# Nanobody contacts on 4-carboxymuconolactone decarboxylase

The binding site on this 4-carboxymuconolactone decarboxylase from Actinomycetota mixes small nonpolar side chains with charged residues and exposed backbone. A binder must cover the nonpolar surface while making up for the hydrogen bonds that the polar groups lose with water. All structures and binding effects described here are computed, not measured.

Target sequence: MSDPVHDAGMAVRREVLGDAHVDSAIERTTDFTAPFQDFITRYAWGGVWTRDGLDRRTRSAVTLATLTSLGRENEIAMHVRAALRNGLTREEIAEVLLHTSVYAGVPAANAAFAIAQEALDEEGAGT

Starting nanobody: EVQLVESGGGQVETGGSLRLSCQASGSSFNLYIMAWFRQRPGKEREFVATISQRKGITTYGSSVKGRFTISRDNAKSTVYLQMNSLKPEDTAVYYCYAYNMVSESWGQGTQVTVSS

Predicted structure:
């Protein structure tokens, strides 16, 4: 029987990250990673992203700033695309990274700008 | 802690509409995320919709998106599910659910039957 918090979390996860991304993540899940995937769906998506204390736009901005500050380069591209889905513009994403550089340092922000530019160019490649 | 009682279930023809209500009692209703789940005959319980505490941020299951609308009235401690364009596969017991990070509550369920 599915946990109701997990099921609500999966629905939110799909709205924020997109169905194709979530389907790929589910397909890659193994016995080794399954407990962790269950945890993030329940805890992060069902427990935090469902809450209305911050809207989804603001949550995306905080996520990008946090990932940039921690040097989580593999996750930045995904969350740039999520930020667009949540309604941030290319300009607003640049403002988030620019603001983050003041507090997390120029090298971290420089790396994040490069990753974000590539992800944004890919989203616009259909031009 | 909150206690939940659903109402508004019944029998309806394909294409019809029903509105479910869930009355909460207890304190702090406005601090709970509210949701609807359903259990179809012989199936596991499945997610229908959720609505955030005060701003009304909603999420829907793919099988009901565009047809069902969740809403809440915090002044009346009530959450609603407006079900439109009903199909036989929507036949289920519908459960109201409330949760936060530390507690959860279920209603007893209300039967919805959609005839062809």
């Amino acid at each position: 029987m599915s946990d109701p918090v997990h099921d609500a979390g999966m629905a939110v996860r799909r709205e924020v990250l997109g169905d194709a991304h979530v389907d790929s993540a589910i397909e890659r899940t193994t016995d080794f990673t399954a407990p962790f995937q269950d945890f993030i769906t329940r805890y992060a998506w069902g427990g935090v992203w469902t809450r209305d204390g911050l809207d989804r736009r603001t949550r995306s901005a905080v996520t990008l700033a946090t990932l940039t500050s921690l040097g989580r380069e593999n996750e930045i591209a995904m969350h740039v695309r999520a930020a667009l889905r949540n309604g941030l513009t290319r300009e607003e994403i640049a403002e988030v990274l620019l603001h983050t550089s003041v507090y997390a340092g120029v090298p971290a922000a420089n790396a994040a700008f490069a990753i974000a530019q590539e992800a944004l160019d890919e989203e616009g490649a259909g031009t | 802690e909150v206690q939940l009682v659903e109402s508004g279930g019944g029998q309806v023809e394909t294409g019809g509409s029903l509105r479910l209500s869930c009355q909460a009692s207890g304190s702090s209703f406005n601090l709970y995320i509210m949701a609807w789940f359903r259990q179809r005959p012989g199936k596991e319980r499945e997610f229908v919709a959720t609505i955030s505490q005060r701003k009304g941020i909603t999420t829907y299951g793919s099988s009901v998106k565009g047809r069902f609308t969740i809403s809440r009235d915090n002044a009346k401690s009530t959450v609603y599910l407006q079900m439109n364009s009903l199909k036989p596969e929507d036949t289920a017991v519908y459960y109201c659910y409330a949760y936060n990070m530390v507690s959860e509550s279920w209603g007893q369920g209300t039967q919805v039957t959609v005839s062809s």

Numbering is sequential along each chain rather than by an antibody scheme. Substitutions are always in the binder, and each variant is made from, and compared with, the best design so far.

## CDR2 and CDR3 at the target's loop and helices

Binding with Lys55Met is predicted to improve. In CDR2, Lys55 hydrogen-bonds to target Asp52 through both its backbone and its side chain. Methionine keeps the backbone bond and extends its packing to target Gly53 and Asp55, suggesting that broader coverage of this loop outweighs the lost bond. Binder Thr58 and Tyr60 also gain backbone hydrogen bonds to target Arg56 and Glu15, respectively. Met55 is carried forward.

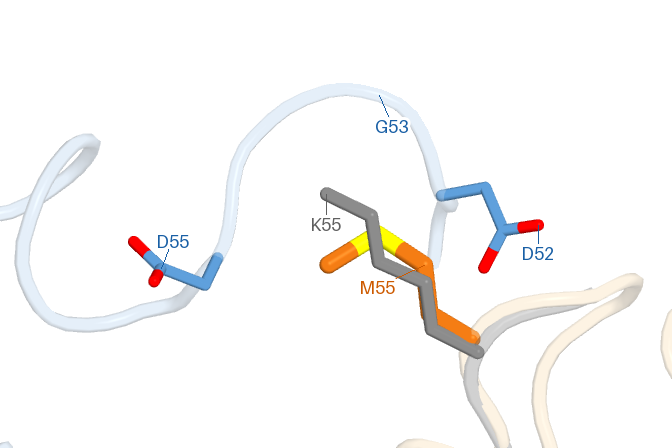
Lys55Met is shown beside target Asp52, Gly53 and Asp55, with the old side chain in gray, the new one in orange and target residues in blue. These views use one predicted model apiece and draw its polar contacts as dashes; the discussion ignores those that don't recur across predictions.

After Tyr99Trp, the binder is expected to grip the target more tightly. Both CDR3 side chains touch target Val5 and hydrogen-bond to the backbone of target Gly46, but the larger indole also lies against target Ala8 and Thr50, plausibly filling the space between helices better. Binder Thr59 gains a hydrogen bond to target Glu15, while the new bonds from binder Thr58 and Tyr60 disappear. Trp99 is retained.

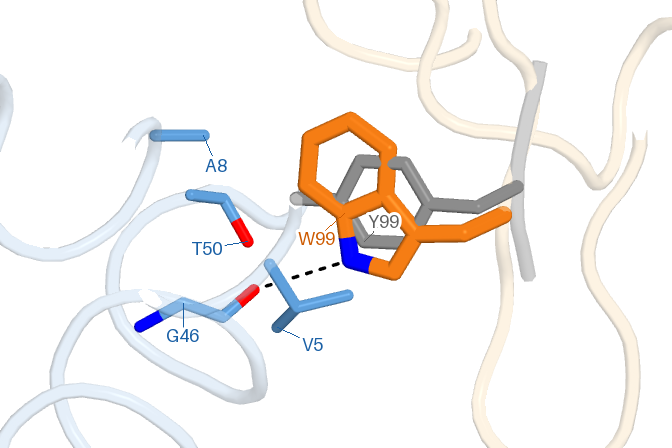
Tyr99Trp is shown with target Val5, Ala8, Gly46 and Thr50.

Consider Trp99Lys, which tends to weaken predicted binding greatly. No reliable bound arrangement emerges. A flexible, charged chain is probably a poor replacement for a flat ring against target Val5, Ala8 and Thr50, and Trp99 stays.

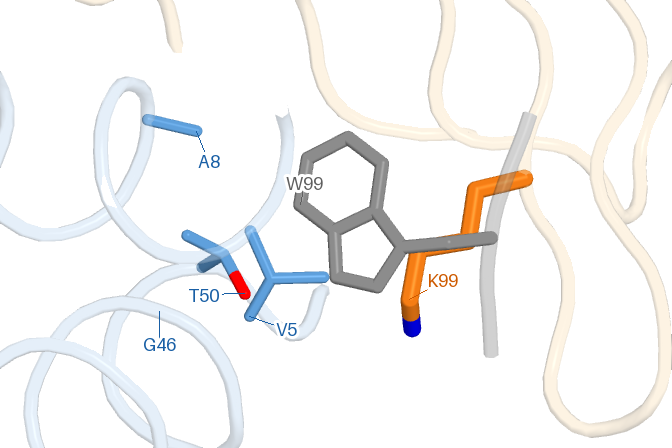
Trp99Lys is shown with target Val5, Ala8, Gly46 and Thr50.

The variant with Met55Arg and Trp99Tyr probably binds less strongly, according to the prediction. Arginine adds a hydrogen bond to the backbone of target Asp52 but gives up methionine's packing on target Gly53, Leu54 and Asp55. Tyrosine hydrogen-bonds to target Thr50 but no longer lies against it or Ala8. Both trade packing for polar contacts, and neither is kept.

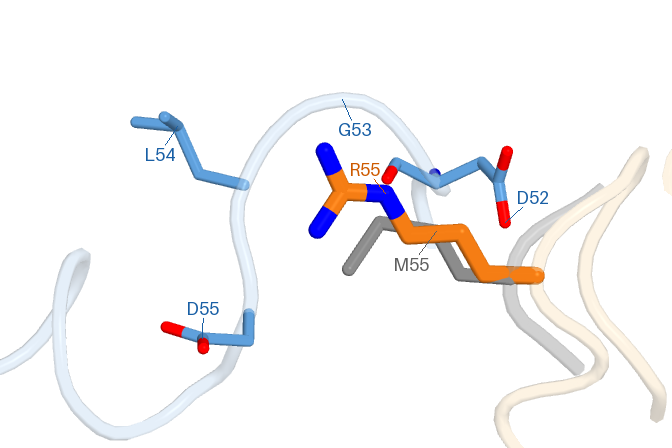
Met55Arg is shown with target Asp52, Gly53, Leu54 and Asp55.

## CDR1 and the flanks of CDR2

Binding with Ile33Pro is predicted to worsen sharply. Ile33, in CDR1, rests on target Thr50 and Arg51, whereas the proline variant has no dependable placement. Proline removes a backbone hydrogen-bond donor and may distort the binder locally, so Ile33 remains.

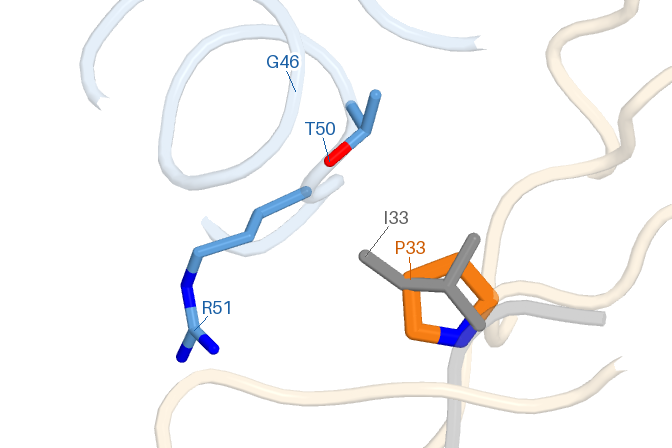
Ile33Pro is shown with target Gly46, Thr50 and Arg51.

After Ile57Met and Thr59Ile, the modelled hold on the target is much looser, and the complex is uncertain. In CDR2, Ile57 lies against target Arg56, while Thr59 touches target Ala11 and Val12 and hydrogen-bonds to Glu15 and Arg56. Isoleucine cannot make these bonds and may crowd the helix, although Met57 could also be responsible. Both are discarded.

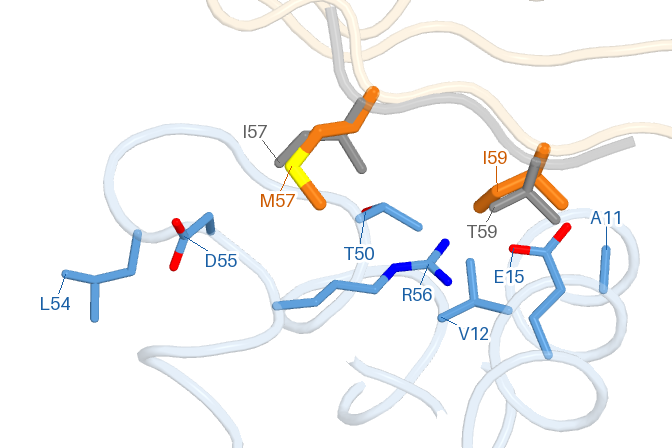
Thr59Ile and Ile57Met are shown with target Ala11, Val12, Glu15, Thr50, Leu54, Asp55 and Arg56.

Consider Ile33Val with Ser52Leu, a pair that tends to reduce predicted binding severely. Valine shortens the side chain facing target Thr50 and Arg51, and leucine replaces a hydroxyl bonded to target Asp52 with nonpolar bulk. Either could explain why no credible complex forms in the model, and the pair is dropped.

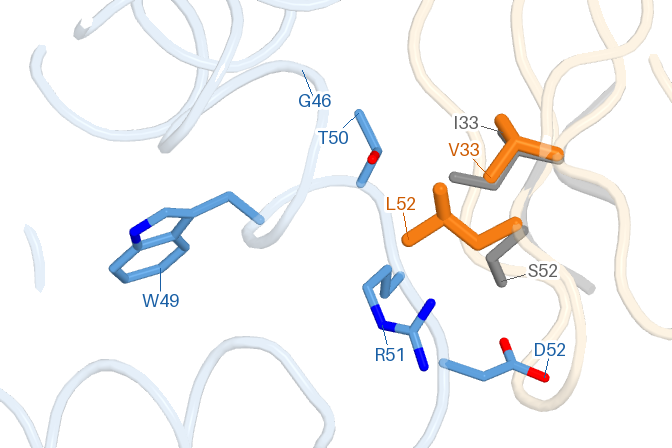
Ser52Leu and Ile33Val, laid onto the earlier design's pose, are shown with target Gly46, Trp49, Thr50, Arg51 and Asp52.

## The target's N-terminal helix and the adjacent loop

The variant with Thr59Ala and Tyr97Asn is predicted to bind more strongly. Ala59 still touches target Ala11 and Val12 but loses threonine's hydrogen bonds, and Asn97 in CDR3 keeps target Pro4 while losing Val5. Elsewhere, binder Phe37 and Arg45 reach target Ser2, and binder Thr50 meets target Ala8. Binder Ile33 loses its contacts, and binder Gln53 its hydrogen bond to target Asp52. The smaller side chains may let the binder settle differently against the helix. Both are carried forward, their separate effects unknown.

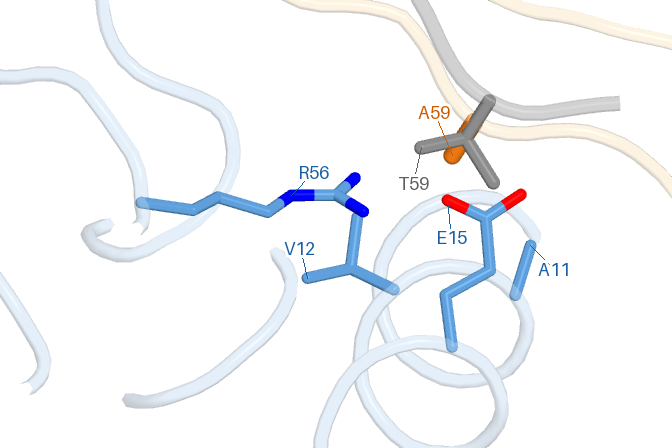
Thr59Ala is shown with target Ala11, Val12, Glu15 and Arg56.

Binding with Ser52Arg, Met55Leu, Gly56Ala and Asn97Asp is computed to deteriorate greatly, with no trustworthy pose. The first three add bulk or branching around target Asp52, where binder Ser52 and Met55 make hydrogen bonds, and the fourth puts a charge beside target Pro4. Crowding is plausible, but no single cause is isolated and none is kept.

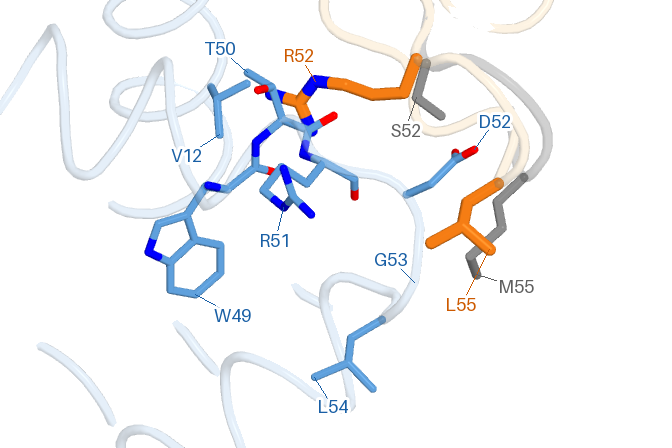
Met55Leu and Ser52Arg, laid onto the earlier design's pose, are shown with target Val12, Trp49, Thr50, Arg51, Asp52, Gly53 and Leu54.

After Asn97Val and Glu104Asp, the binder is expected to hold the target more firmly. Val97 only grazes target Pro4, which asparagine touched more fully, and the shorter Asp104 in CDR3 keeps glutamate's contact with that proline. These contacts do not explain the gain. Both substitutions are retained.

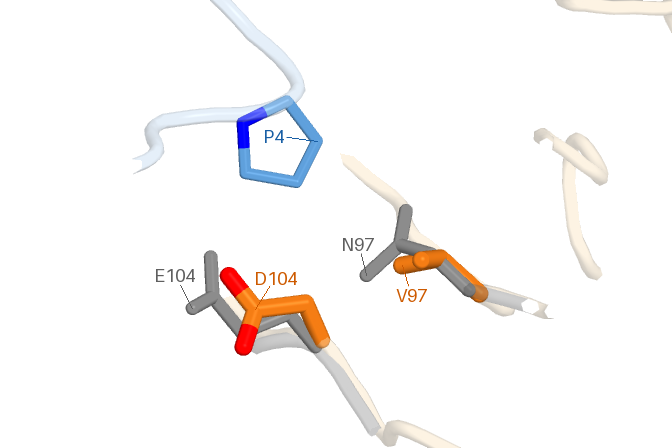
Glu104Asp and Asn97Val are shown with target Pro4.

Consider Gln53Arg, Gly56Asn, Ile57Tyr and Val97Lys, which together tend to impair predicted binding heavily. Beforehand, binder Gln53 and Gly56 just brush target Asp52, Ile57 rests on target Asp55, and Val97 skims target Pro4. All four replacements are larger and may not fit, but the model is too uncertain to locate the fault. The set is discarded.

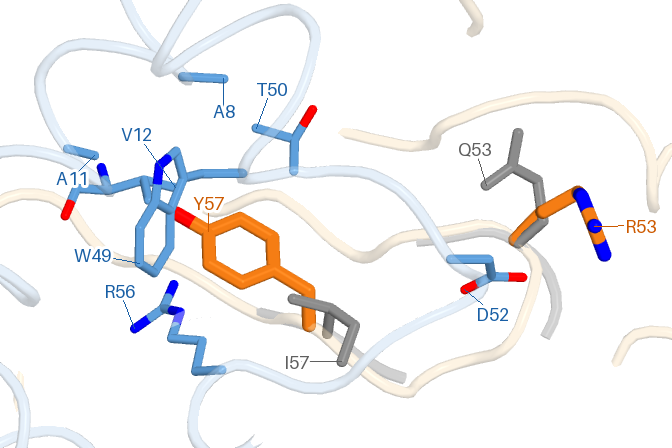
Ile57Tyr and Gln53Arg, laid onto the earlier design's pose, are shown with target Ala8, Ala11, Val12, Trp49, Thr50, Asp52 and Arg56.

The variant with Thr50Asp, Gln53Phe, Met55Phe and Asn100Trp probably binds far less strongly, and its predicted placement is unreliable. It puts a charge where binder Thr50 meets target Ala8, two rigid rings by the target's Asp52 loop, and an indole where binder Asn100 grazes target Val5. Any of these could disturb the fit, and none is adopted.

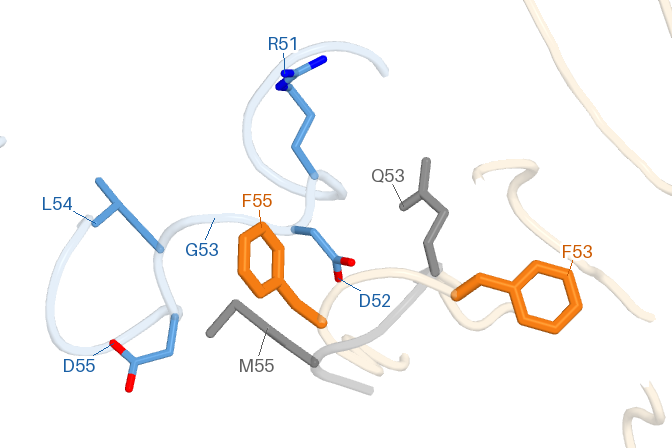
Met55Phe and Gln53Phe, laid onto the earlier design's pose, are shown with target Arg51, Asp52, Gly53, Leu54 and Asp55.

## The CDR2 backbone and outlying CDR1 positions

Binding with Met55Lys, Gly56Val, Thr58Pro and Ala59Leu is predicted to fall steeply. Lys55 regains its side-chain hydrogen bond but touches only target Asp52, which Val56, like glycine, merely brushes. Pro58 lacks the backbone bond to target Arg56 that Thr58 has by now recovered. Leu59 adds contacts with target Ala8 and Glu15, yet binder Thr50, Ile57 and Tyr60 lose theirs with target Ala8, Asp55 and Glu15, respectively. Leucine may wedge the surfaces apart, though its effect is not isolated. The variant is set aside.

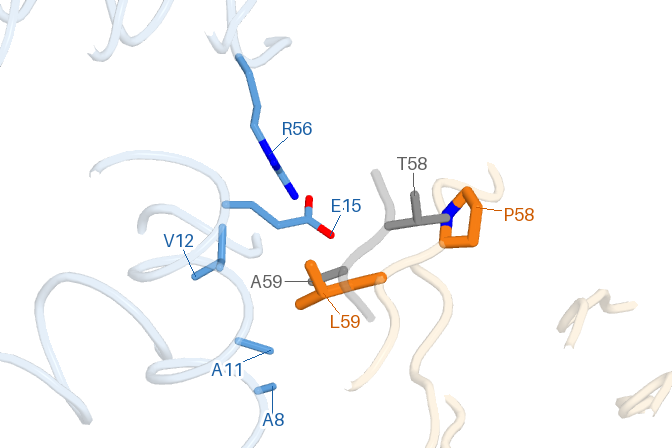
Ala59Leu and Thr58Pro are shown with target Ala8, Ala11, Val12, Glu15 and Arg56.

After Asn30Ser and Thr58Pro, the modelled grip is about as tight as that of the best design so far. CDR1 position 30 makes no lasting contact with either side chain, and binder Gln53 gains packing on target Asp52. Pro58 here preserves the backbone bond to target Arg56, so proline alone is unlikely to explain the preceding loss. The pair is not carried forward.

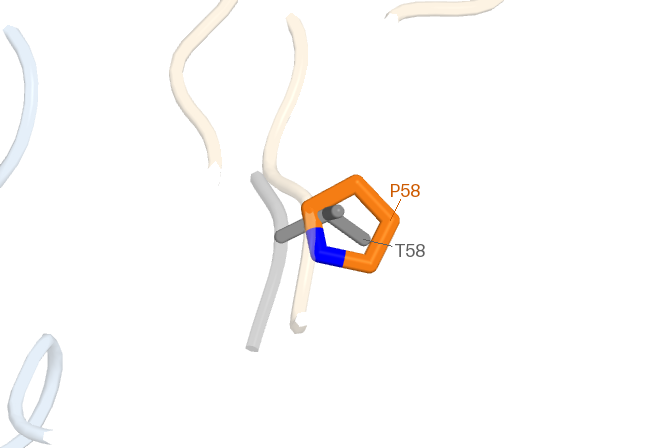
Thr58Pro is shown with no target residue close enough to be drawn.

Consider Ser28Asp, Leu31Ile, Ser52Asn and Thr58Pro, which together tend to strengthen predicted binding. CDR1 positions 28 and 31 make no stable target contact before or after, and Pro58 again keeps the bond to target Arg56. Asn52 exchanges serine's hydrogen bond to target Asp52 for one to the backbone of target Thr50. The longer amide may suit that backbone, but no variant tests it alone. All four are kept.

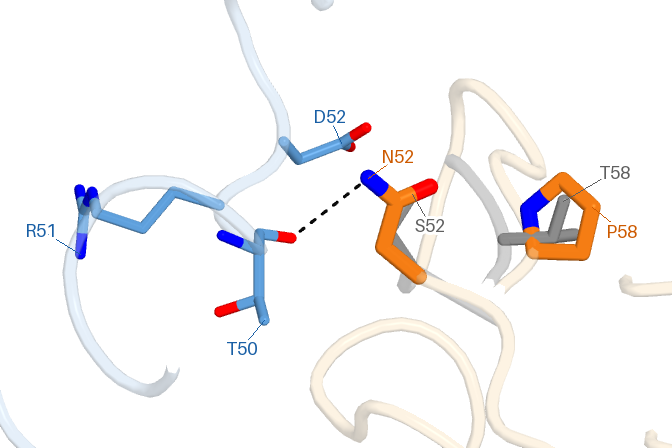
Ser52Asn and Thr58Pro are shown with target Thr50, Arg51 and Asp52.

## The complete interface

This last variant is the best overall, with a confidently modelled interface and far stronger predicted binding than the starting nanobody.

Final sequence: EVQLVESGGGQVETGGSLRLSCQASGSDFNIYIMAWFRQRPGKEREFVATINQRMGIPAYGSSVKGRFTISRDNAKSTVYLQMNSLKPEDTAVYYCVAWNMVSDSWGQGTQVTVSS

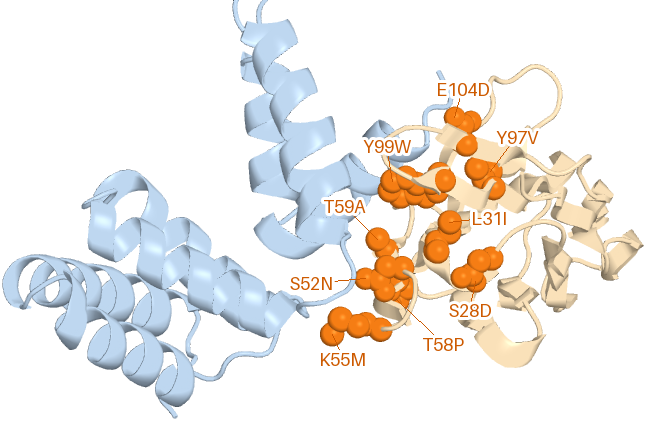
The final complex is shown with the target in pale blue, the binder in pale orange and side chains that differ from the start as orange spheres.

The predictions favor broad packing on the target's helices. Binder position 99 does best with tryptophan, which covers target Pro4, Val5, Ala8 and Thr50, while binder Met101 reaches target Val5, Tyr43 and Gly47. The aromatic framework residues Phe37, Phe47 and Trp106, never varied here, cover the target from Ser2 to Ala11. Small side chains appear to suit binder positions 59 and 97, although these changed only in combinations.

Along the target's loop from Asp52 to Asp55, the predictions favor a flexible, uncharged methionine at binder position 55 and a compact polar residue at binder position 52. Backbone hydrogen bonds from binder positions 54, 55, 58 and 60 secure target Asp52, Arg56 and Glu15, and binder Arg54 and Lys65 form salt bridges with target Asp52 and Glu15, respectively.

In the binder, the predictions argue against lysine at 99, proline at 33 and long basic side chains at 55. Less certainly, they disfavor bulky residues at 52 and 59 and replacement of Gly56.